# Shaping an antibody Fv against a C-GCAxxG-C-C family protein

The target, a C-GCAxxG-C-C family protein from Oscillospiraceae: MLEKRCVDYFGQDHNCSMSTFHGGCDEWGVSPCDQTMCVMRGYGGGFGCGNVCGALTGAIAALAAYYIRDPQQRSEAFSQAAAGVVADFKQAFGSEMCADIAPRYKSQGRRCDEVVALTARLMEKYKK

The starting antibody Fv: VH: EVKLEESGGGLVQPGGSMKLSCVASGFTLSDYEMNWVRQSPEKGLEWVAEIEDKMDGGGTHYAESVKGRFTISRDDSKSSVYLQMNNLRPEDTGIYYCTRIYGNSFDYWGQGTLVTVSA VL: DIVLTQSPASLAVSLGQRATISCRASESLEFVERNFLNWFQQKPGQPPKLLIYSASNLHSGVPARFSGSGSGTDFSLNIHPMEEDDIAMYFCQQMRKLPLTFGGGTKLEIK

Predicted complex (target, then binder):
């Protein structure tokens, strides 16, 4: 179950971006290398400054890894999926920005577990 | 090997101030959320404060009993975490541990430094 | 605040037998099937040492005779077989919500 995979990673040694990315990759049969995981860590905490939510960027990265298997490839399917996830995310949270979202969810728990969980459910809708 | 070494404890009178230091080695401090936890015979283990790594926002949070009196800070370039304690009370007496969080657990603790607040 | 209640406060177990320590939380520590409950061992003069994370996962280097179980509000730490090296205080700790809180501890001794 994608939601559980993402939350499990977030409860271990992953930030929000790594969690949605790795959980999506596992669910969809993609094997990210260590270098890719290092890249994803850089998106946590809204790039460390409260910008775009790491859970969202990880979800987009997982969808890209699913649809785009060649760096030279363009994918309309990915573009449509990414646009859908971003729209749904903004509707659910009112913003894509970590600085706007995190204060609400850290008052309900130590970390943004609820954001990771909901993002996993959103991204699942856009994988065929 | 991961090591956390606390220092700065001692005897202080009520109303006094004290600054604890924690020096980390064997890992890159900037990658980790760090915490202070204290222990006394009367209250047991008690979480005091946390400071997030800067890539996750660098936020600080405090137990209600110390809020407004204690300040946690970090200097990643010196691999150090600090706890500034002001307006100390007898109930602040205890062994203060510096701890690291990995994932969702306190995986390494220092040996602790004793703080005694007594007239 | 989430209150963790440990029982018993003190336990004496014969060598080779099973020790069971309970921890009850005042509210659920579970989110999406993950339980945010850790177990620590503390020997005299030493800091706490992590044994179990997320209710049932053994921390690296911890002997397999330690195990954790439970979910939601009810958790257990089991030690089987009991050895002399296991004489210590044991604490549960929740990582679900701030303030982070600990159980009152259980003193484990050899009978």
């Amino acid at each position: 179950m994608l939601e559980k995979r993402c939350v499990d990673y977030f409860g271990q040694d992953h930030n929000c971006s790594m969690s949605t990315f790795h959980g999506g990759c596992d669910e969809w049969g993609v094997s990210p290398c260590d270098q890719t995981m290092c890249v994803m860590r850089g998106y946590g905490g809204g790039f460390g400054c409260g910008n775009v939510c790491g859970a969202l960027t990880g979800a987009i990265a997982a969808l890209a890894a699913y649809y785009i298997r060649d760096p030279q490839q363009r994918s309309e399917a990915f573009s449509q999926a990414a646009a859908g996830v971003v729209a749904d995310f903004k509707q659910a949270f009112g913003s894509e920005m970590c600085a706007d979202i995190a204060p609400r969810y850290k008052s309900q728990g130590r970390r943004c577990d609820e954001v990771v969980a909901l993002t996993a459910r959103l991204m699942e809708k856009y994988k065929k | 090997e991961v090591k956390l070494e606390e220092s700065g404890g001692g005897l202080v009178q009520p109303g006094g101030s004290m600054k604890l230091s924690c020096v980390a080695s064997g890992f890159t401090l900037s990658d980790y959320e760090m915490n202070w936890v204290r222990q006394s015979p009367e209250k047991g283990l008690e979480w005091v404060a946390e400071i997030e790594d800067k890539m996750d926002g660098g936020g600080t949070h405090y137990a209600e009993s110390v809020k407004g009196r204690f300040t946690i800070s970090r200097d990643d370039s010196k691999s150090s975490v600090y706890l500034q304690m002001n307006n100390l009370r007898p109930e602040d007496t205890g062994i203060y541990y510096c701890t690291r969080i990995y994932g969702n657990s306190f995986d390494y603790w220092g040996q602790g430094t004793l703080v005694t607040v007594s007239a | 605040d989430i209150v963790l209640t440990q029982s018993p406060a003190s336990l004496a177990v014969s060598l080779g037998q099973r020790a069971t320590i309970s921890c009850r939380a005042s509210e659920s520590l579970e989110f999406v099937e993950r339980n945010f409950l850790n177990w620590f061992q503390q020997k005299p003069g030493q800091p706490p040492k992590l044994l179990i994370y997320s209710a049932s996962n053994l921390h690296s280097g911890v002997p397999a005779r330690f195990s954790g179980s439970g979910s939601g509000t009810d958790f257990s730490l089991n030690i089987h077989p009991m050895e002399e090296d296991d004489i210590a205080m044991y604490f549960c700790q929740q990582m679900r919500k701030l303030p982070l809180t600990f159980g009152g501890g259980t003193k484990l001794e050899i009978k």

The site includes a helix and loop spanning target residues E3 to N15, a glycine-rich stretch from R41 to G48, and the segment from K106 to A117, where a loop presents R110. Binder residues carry H: or L: for the heavy or light chain, and target residues have no prefix. Numbering is sequential along each chain rather than by an antibody scheme. All structures and binding effects here are computed predictions, not measurements.

Each variant is made from the best design so far, called the parent, and is compared with it.

## The light-chain loops

Q: L:F31 rests against V7, D113, E114 and A117, while L:R96 forms a salt bridge with E114 and a backbone hydrogen bond with R110. May I ask whether L:F31L + L:R96S is bad news for predicted binding?

A: Yes, the prediction is very bad news, and the parent stays. The variant cannot be placed reliably on the target, so its contacts are unknown. Losing the aromatic ring, the charge pair or both could be responsible.

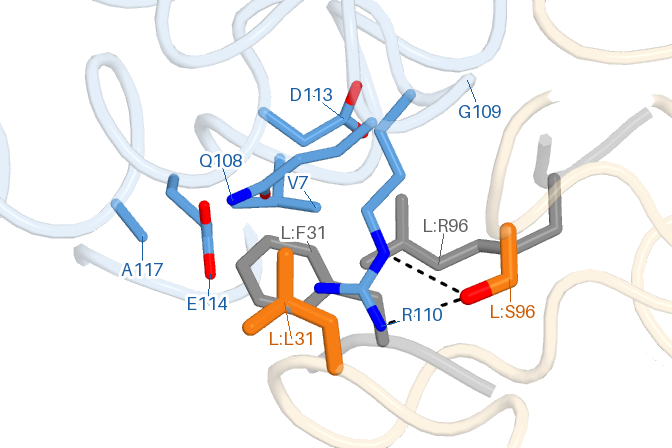
L:F31L + L:R96S beside V7, R110, D113, E114 and A117, with old side chains gray, new ones orange and target residues blue. Here and below, any dashes link polar atoms that lie close in one sampled model; the discussion ignores those that don't recur across predictions.

Q: L:F31 covers that patch around V7, and L:L100 lies against R110. Will the target be bound less tightly in the model after L:F31Y + L:L100Y?

A: Yes, far less tightly by prediction, so neither replacement is kept. No trustworthy binding arrangement emerges. The added hydroxyl at L:31 may be hard to bury, or the larger ring at L:100 may crowd R110.

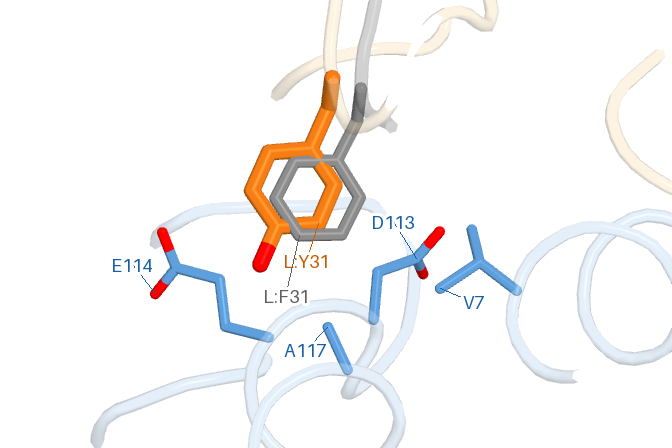
L:F31Y with target residues V7, D113, E114 and A117.

## The heavy-chain loops and CDR-L1

Q: H:D56 only grazes N15, G45 and K106, and L:F36 just reaches D113. Could you tell me whether H:D56E + L:F36Y improves the predicted affinity?

A: Yes, predicted affinity improves, and this variant becomes the parent. L:Y36 hydrogen-bonds to D113, while H:E56 remains at the fringe near N15 and G45. A hydroxyl suits a carboxylate partner, which makes the tyrosine a plausible contributor, but the two replacements are not tested separately.

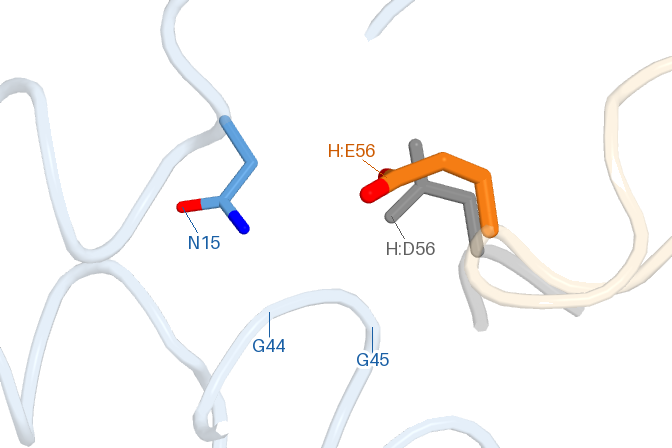
H:D56E with target residues N15, G44 and G45.

Q: H:N104 hydrogen-bonds to R110 and the backbone of G11, and L:V32 sits against E3, K4 and V7. Would the H:N104R + L:V32S variant be expected to bind more weakly than the parent, or more strongly?

A: Much more weakly, the prediction says, and the variant is dropped. Its position on the target is uncertain. An arginine next to R110 could bring crowding and charge repulsion, while serine offers less nonpolar surface than valine.

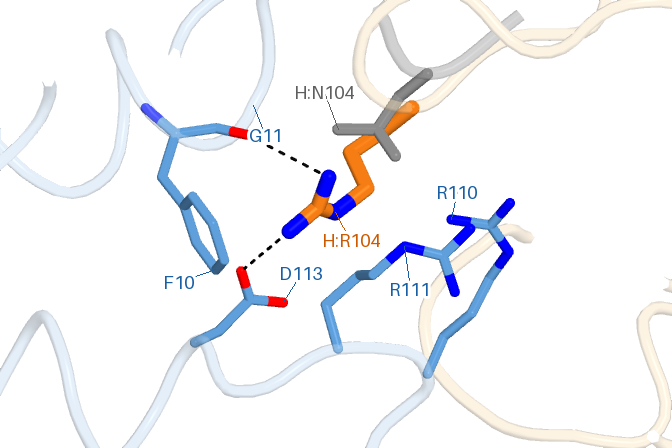
H:N104R with target residues F10, G11, R110, R111 and D113.

Q: L:F31 contacts V7, D113, E114 and A117, whereas L:K97 has no lasting partner on the target. Does the L:F31R + L:K97S variant hold on more tightly in the model?

A: Seemingly not; its predicted grip loosens greatly, and the parent stands. There is no dependable complex to inspect. The lost phenylalanine is the likelier cause, since a flexible, charged arginine may replace a ring poorly even with acidic residues nearby.

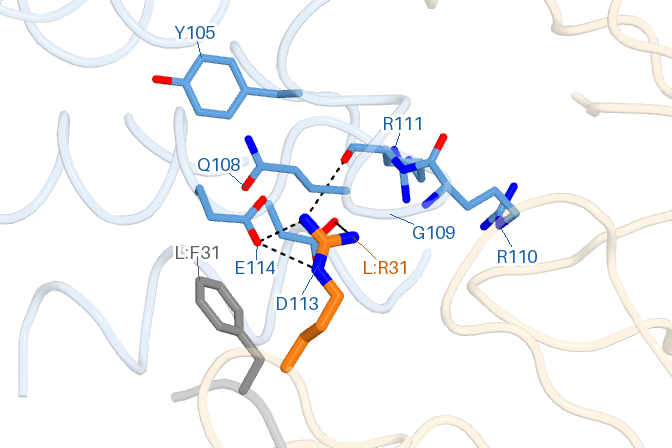
L:F31R with target residues including Q108, R110, D113 and E114.

Q: H:N104 links the G11 backbone and R110 through hydrogen bonds. Would H:N104D disrupt the modelled binding?

A: No, predicted binding looks undisturbed, though no better, so the asparagine stays. H:D104 makes a backbone hydrogen bond with G11 and a salt bridge with R110, and H:E56 gains a backbone hydrogen bond to K106. The new negative charge also sits near D113, where repulsion may cancel the benefit.

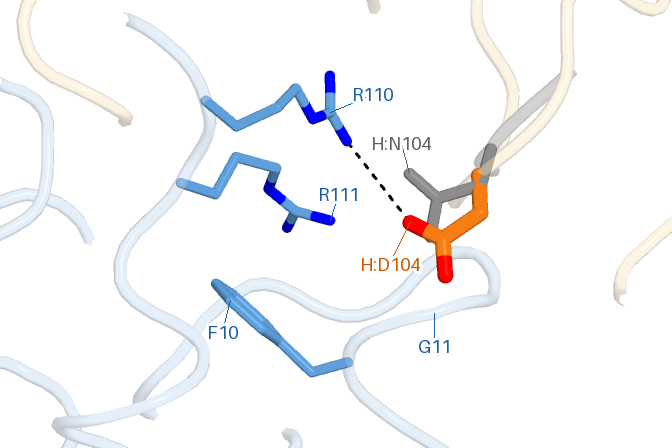
H:N104D with target residues F10, G11, R110 and R111.

Q: L:E33 leans on K4. If you don't mind my asking, is L:E33Q bad news for predicted binding?

A: No, the prediction is neither good nor bad, and the parent is unchanged. L:Q33 leans on K4 too, and the backbone hydrogen bond between H:E56 and K106 appears again. Glutamine keeps the shape of glutamate without its charge, suggesting that the charge matters little here.

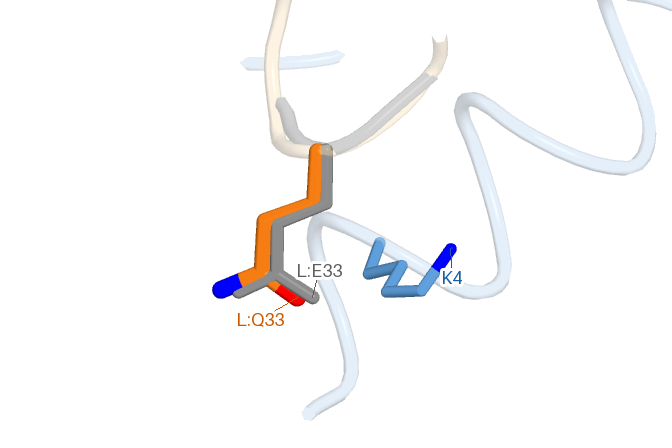
L:E33Q with target residue K4.

Q: H:E52 forms a salt bridge with K106, and L:V32 touches E3, K4 and V7. Is the target predicted to be bound less tightly after H:E52Y + L:V32Q?

A: Yes, much less tightly in the model, and both replacements are discarded. The binder finds no convincing placement. Tyrosine cannot supply the charge that pairs with K106, and glutamine puts a longer, polar group against the helix; either could account for the loss.

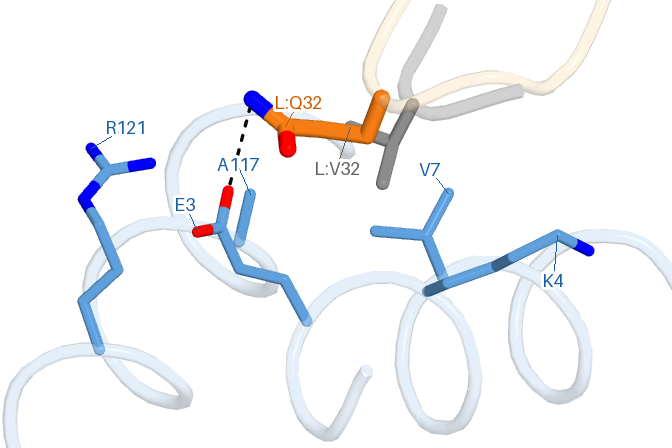
L:V32Q with target residues E3, K4, V7, A117 and R121.

## Around target aspartates D8, D13 and D113

Q: H:Y102 lies against D13. L:R34 forms a salt bridge with D8, hydrogen-bonds to its backbone and touches G11. Would you kindly tell me whether H:Y102R + L:R34H improves the computed affinity?

A: Yes, computed affinity improves, and both replacements pass into the parent. H:R102 still lies against D13, while L:H34 contacts V7 and hydrogen-bonds to D8. Elsewhere, H:M55 reaches G48, H:E56 gains a backbone hydrogen bond to K106, and L:V32 leaves K4. A positive charge beside D13 may help, as may a compact histidine against the helix, but their shares cannot be separated here.

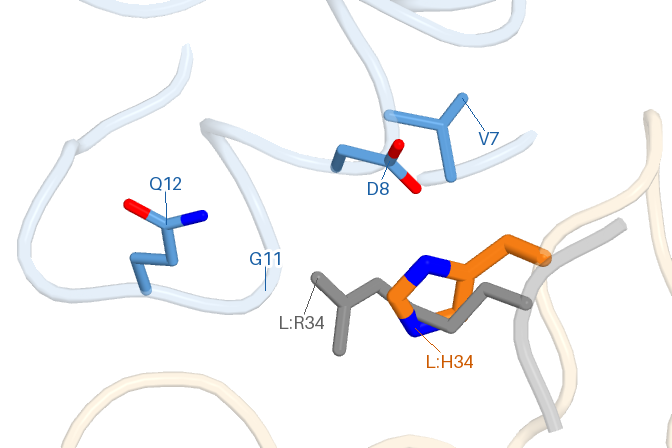
L:R34H with target residues V7, D8, G11 and Q12.

Q: L:Y36 both presses on D113 and hydrogen-bonds to it, while L:K97 now brushes Q108 and G109. Would the L:Y36E + L:K97Q variant be modelled as weaker than the parent, or stronger?

A: Far weaker, by prediction, so it is set aside. L:E36 places a negative charge close to D113, and L:Q97 makes no persistent contact. Trading an aromatic hydrogen-bond donor for a repelling carboxylate probably does the damage, even though L:R96 gains a salt bridge with D113 and L:V32 regains K4.

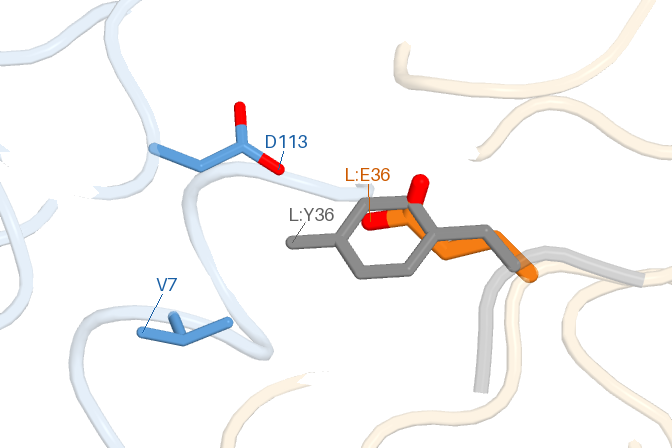
L:Y36E with target residues V7 and D113.

Q: H:E33 forms a salt bridge with R110, and L:Y36 offers its hydroxyl to D113. Is the H:E33Y + L:Y36F variant expected to hold the target more tightly?

A: Seemingly not; its predicted grip stays similar, and the parent is retained. H:Y33 only skims K106, R110 and R111, but H:E50 picks up a salt bridge with R110, which may compensate. L:F36 rests on D113 without the hydrogen bond, so that bond appears dispensable in this setting.

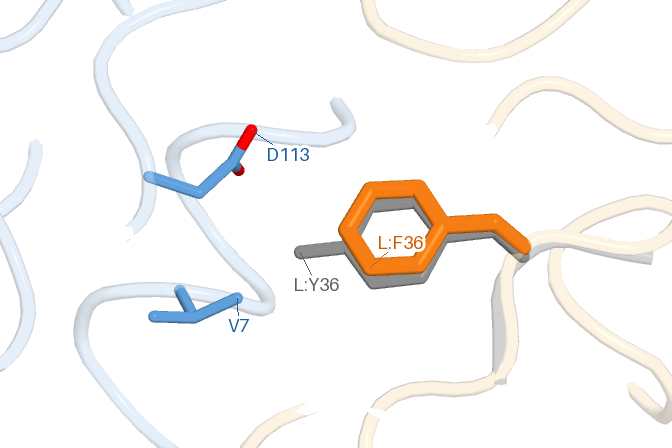
L:Y36F with target residues V7 and D113.

Q: H:N104 hydrogen-bonds with G11 and R110, while L:H34 touches V7 and bonds to D8. Would H:N104D + L:H34R disrupt predicted binding?

A: No, binding looks undisturbed in the model, and without a gain the parent stays. H:D104 forms salt bridges with R110 and R111, and L:R34 forms one with D8 while contacting V7 and G11. However, H:D104 is again near the like-charged D113, and H:G103 loses its backbone hydrogen bond with Q12. These gains and costs may roughly balance.

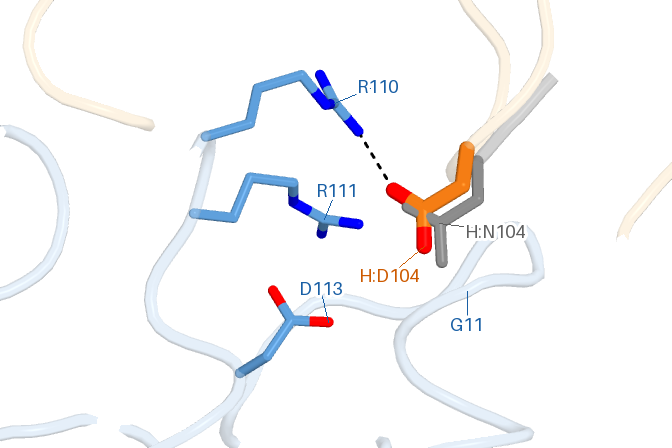
H:N104D with target residues G11, R110, R111 and D113.

Q: H:R102 lies against D13, and L:Y36 rests on and bonds to D113. Could you say whether H:R102I + L:Y36W improves the predicted affinity?

A: No, predicted affinity drops, and neither replacement is carried forward. H:I102 still touches D13, but L:W36 contacts V7 and G11 instead of D113, and H:N104 loses its packing against G11. The larger ring may fit poorly, or D13 may be better served by a charged or polar neighbor.

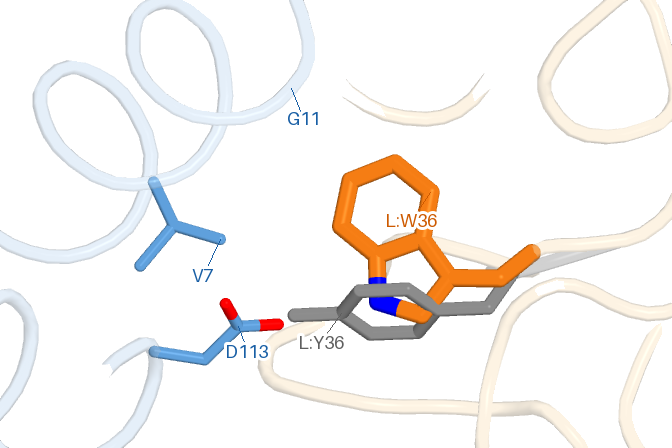
L:Y36W with target residues V7, G11 and D113.

## The R110 loop and the neighboring helices

Q: L:L98 sits against R110. Would the L:L98R variant be predicted to bind more weakly than the parent, or more strongly?

A: More strongly, according to the model, and it becomes the parent. L:R98 keeps the contact with R110 and hydrogen-bonds to the backbone of K106, G109 and R110, while H:M55 gains contact with G44. Although this target segment is positively charged, its backbone carbonyls can accept hydrogen bonds. The reach and donor groups of arginine probably explain the gain.

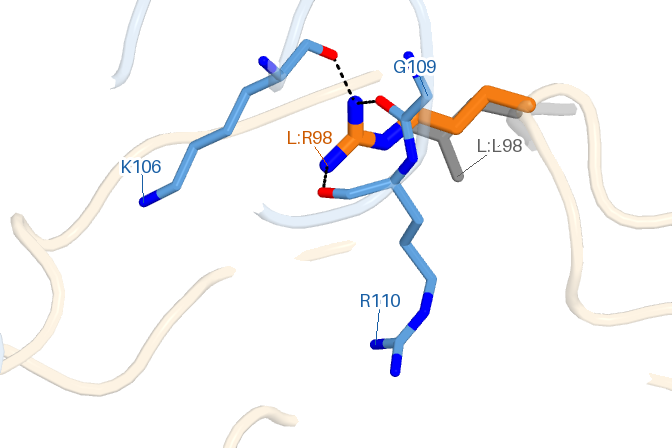
L:L98R with target residues K106, G109 and R110.

Q: L:F31 still spans V7, D113, E114 and A117. Does the L:F31V variant hold on to the target more tightly in the prediction?

A: Seemingly not; its computed grip loosens sharply, so phenylalanine stays. L:V31 hardly reaches V7 and D113, and L:R98 loses its bond to G109. Contacts regained by L:V32 and L:R96 do not make up for this. Because the replacement comes alone, it points directly at L:31, where a small hydrophobic side chain seems unable to cover the patch.

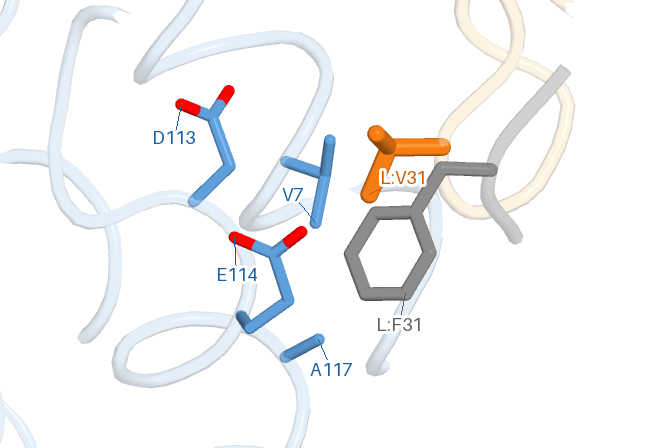
L:F31V with target residues V7, D113, E114 and A117.

Q: L:R96 forms a salt bridge with E114, and L:L100 flanks R110. Would L:R96H + L:L100D disrupt the modelled binding?

A: Yes, predicted binding is weakened, and the parent is kept. L:H96 loses E114 and makes only glancing contact with G109 and R110. L:D100 and H:E50 both form salt bridges with R110, but R110 loses its hydrogen bonds to H:G103 and H:N104, and the latter bonds to R111 instead. The new charge pairs may not repay the disturbed network and the missing bridge to E114.

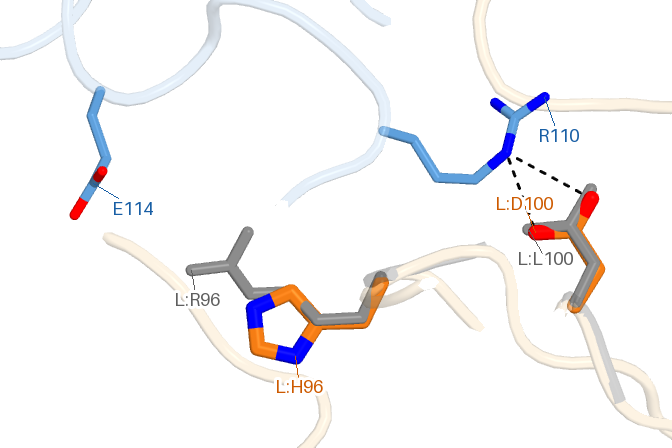
L:R96H + L:L100D with target residues R110 and E114.

## The whole interface

The best design carries H:D56E + H:Y102R + L:R34H + L:F36Y + L:L98R. It is predicted to bind far better than the starting Fv, and its interface is modelled with confidence.

Its sequence: VH: EVKLEESGGGLVQPGGSMKLSCVASGFTLSDYEMNWVRQSPEKGLEWVAEIEDKMEGGGTHYAESVKGRFTISRDDSKSSVYLQMNNLRPEDTGIYYCTRIRGNSFDYWGQGTLVTVSA VL: DIVLTQSPASLAVSLGQRATISCRASESLEFVEHNYLNWFQQKPGQPPKLLIYSASNLHSGVPARFSGSGSGTDFSLNIHPMEEDDIAMYFCQQMRKRPLTFGGGTKLEIK

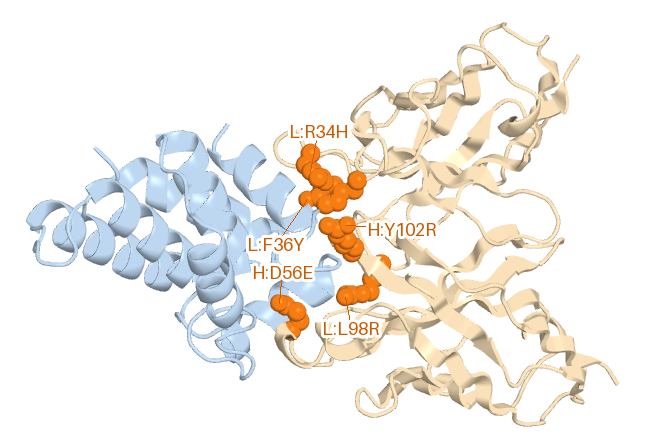
The whole final complex, with the target pale blue, the binder pale orange and the side chains that differ from the start as orange spheres.

On the helical side of the site, the predictions favor phenylalanine at L:31, covering V7, D113, E114 and A117. Valine alone is very costly there, and variants containing leucine, tyrosine or arginine also fare very poorly, although each has a second replacement. L:36 appears to suit tyrosine or phenylalanine against D113, and L:34 a hydrogen-bond donor for D8, such as histidine or arginine. L:33 accepts either glutamate or glutamine.

Around R110, the predictions favor packing combined with hydrogen bonds. Arginine at L:98, reaching the target backbone, is the one gain traced to a single replacement. In the best design R110 is also held by H:E33, H:G103, H:N104, L:M95 and L:L100. Aspartate does about as well as asparagine at H:104, and H:E33 seems replaceable when H:E50 takes over its salt bridge.

The favored design also pairs H:R102 with D13, H:E52 with K106 and L:R96 with E114, and keeps L:V32 against E3 and V7, though none of these positions is changed alone. H:M55 covers the glycine-rich stretch and is untested. The predictions argue against shrinking L:31 and, less directly, against an acid or an oversized ring at L:36 and arginine at H:104. They also give no reason to add salt bridges at the price of existing hydrogen bonds or of a negative charge beside D113.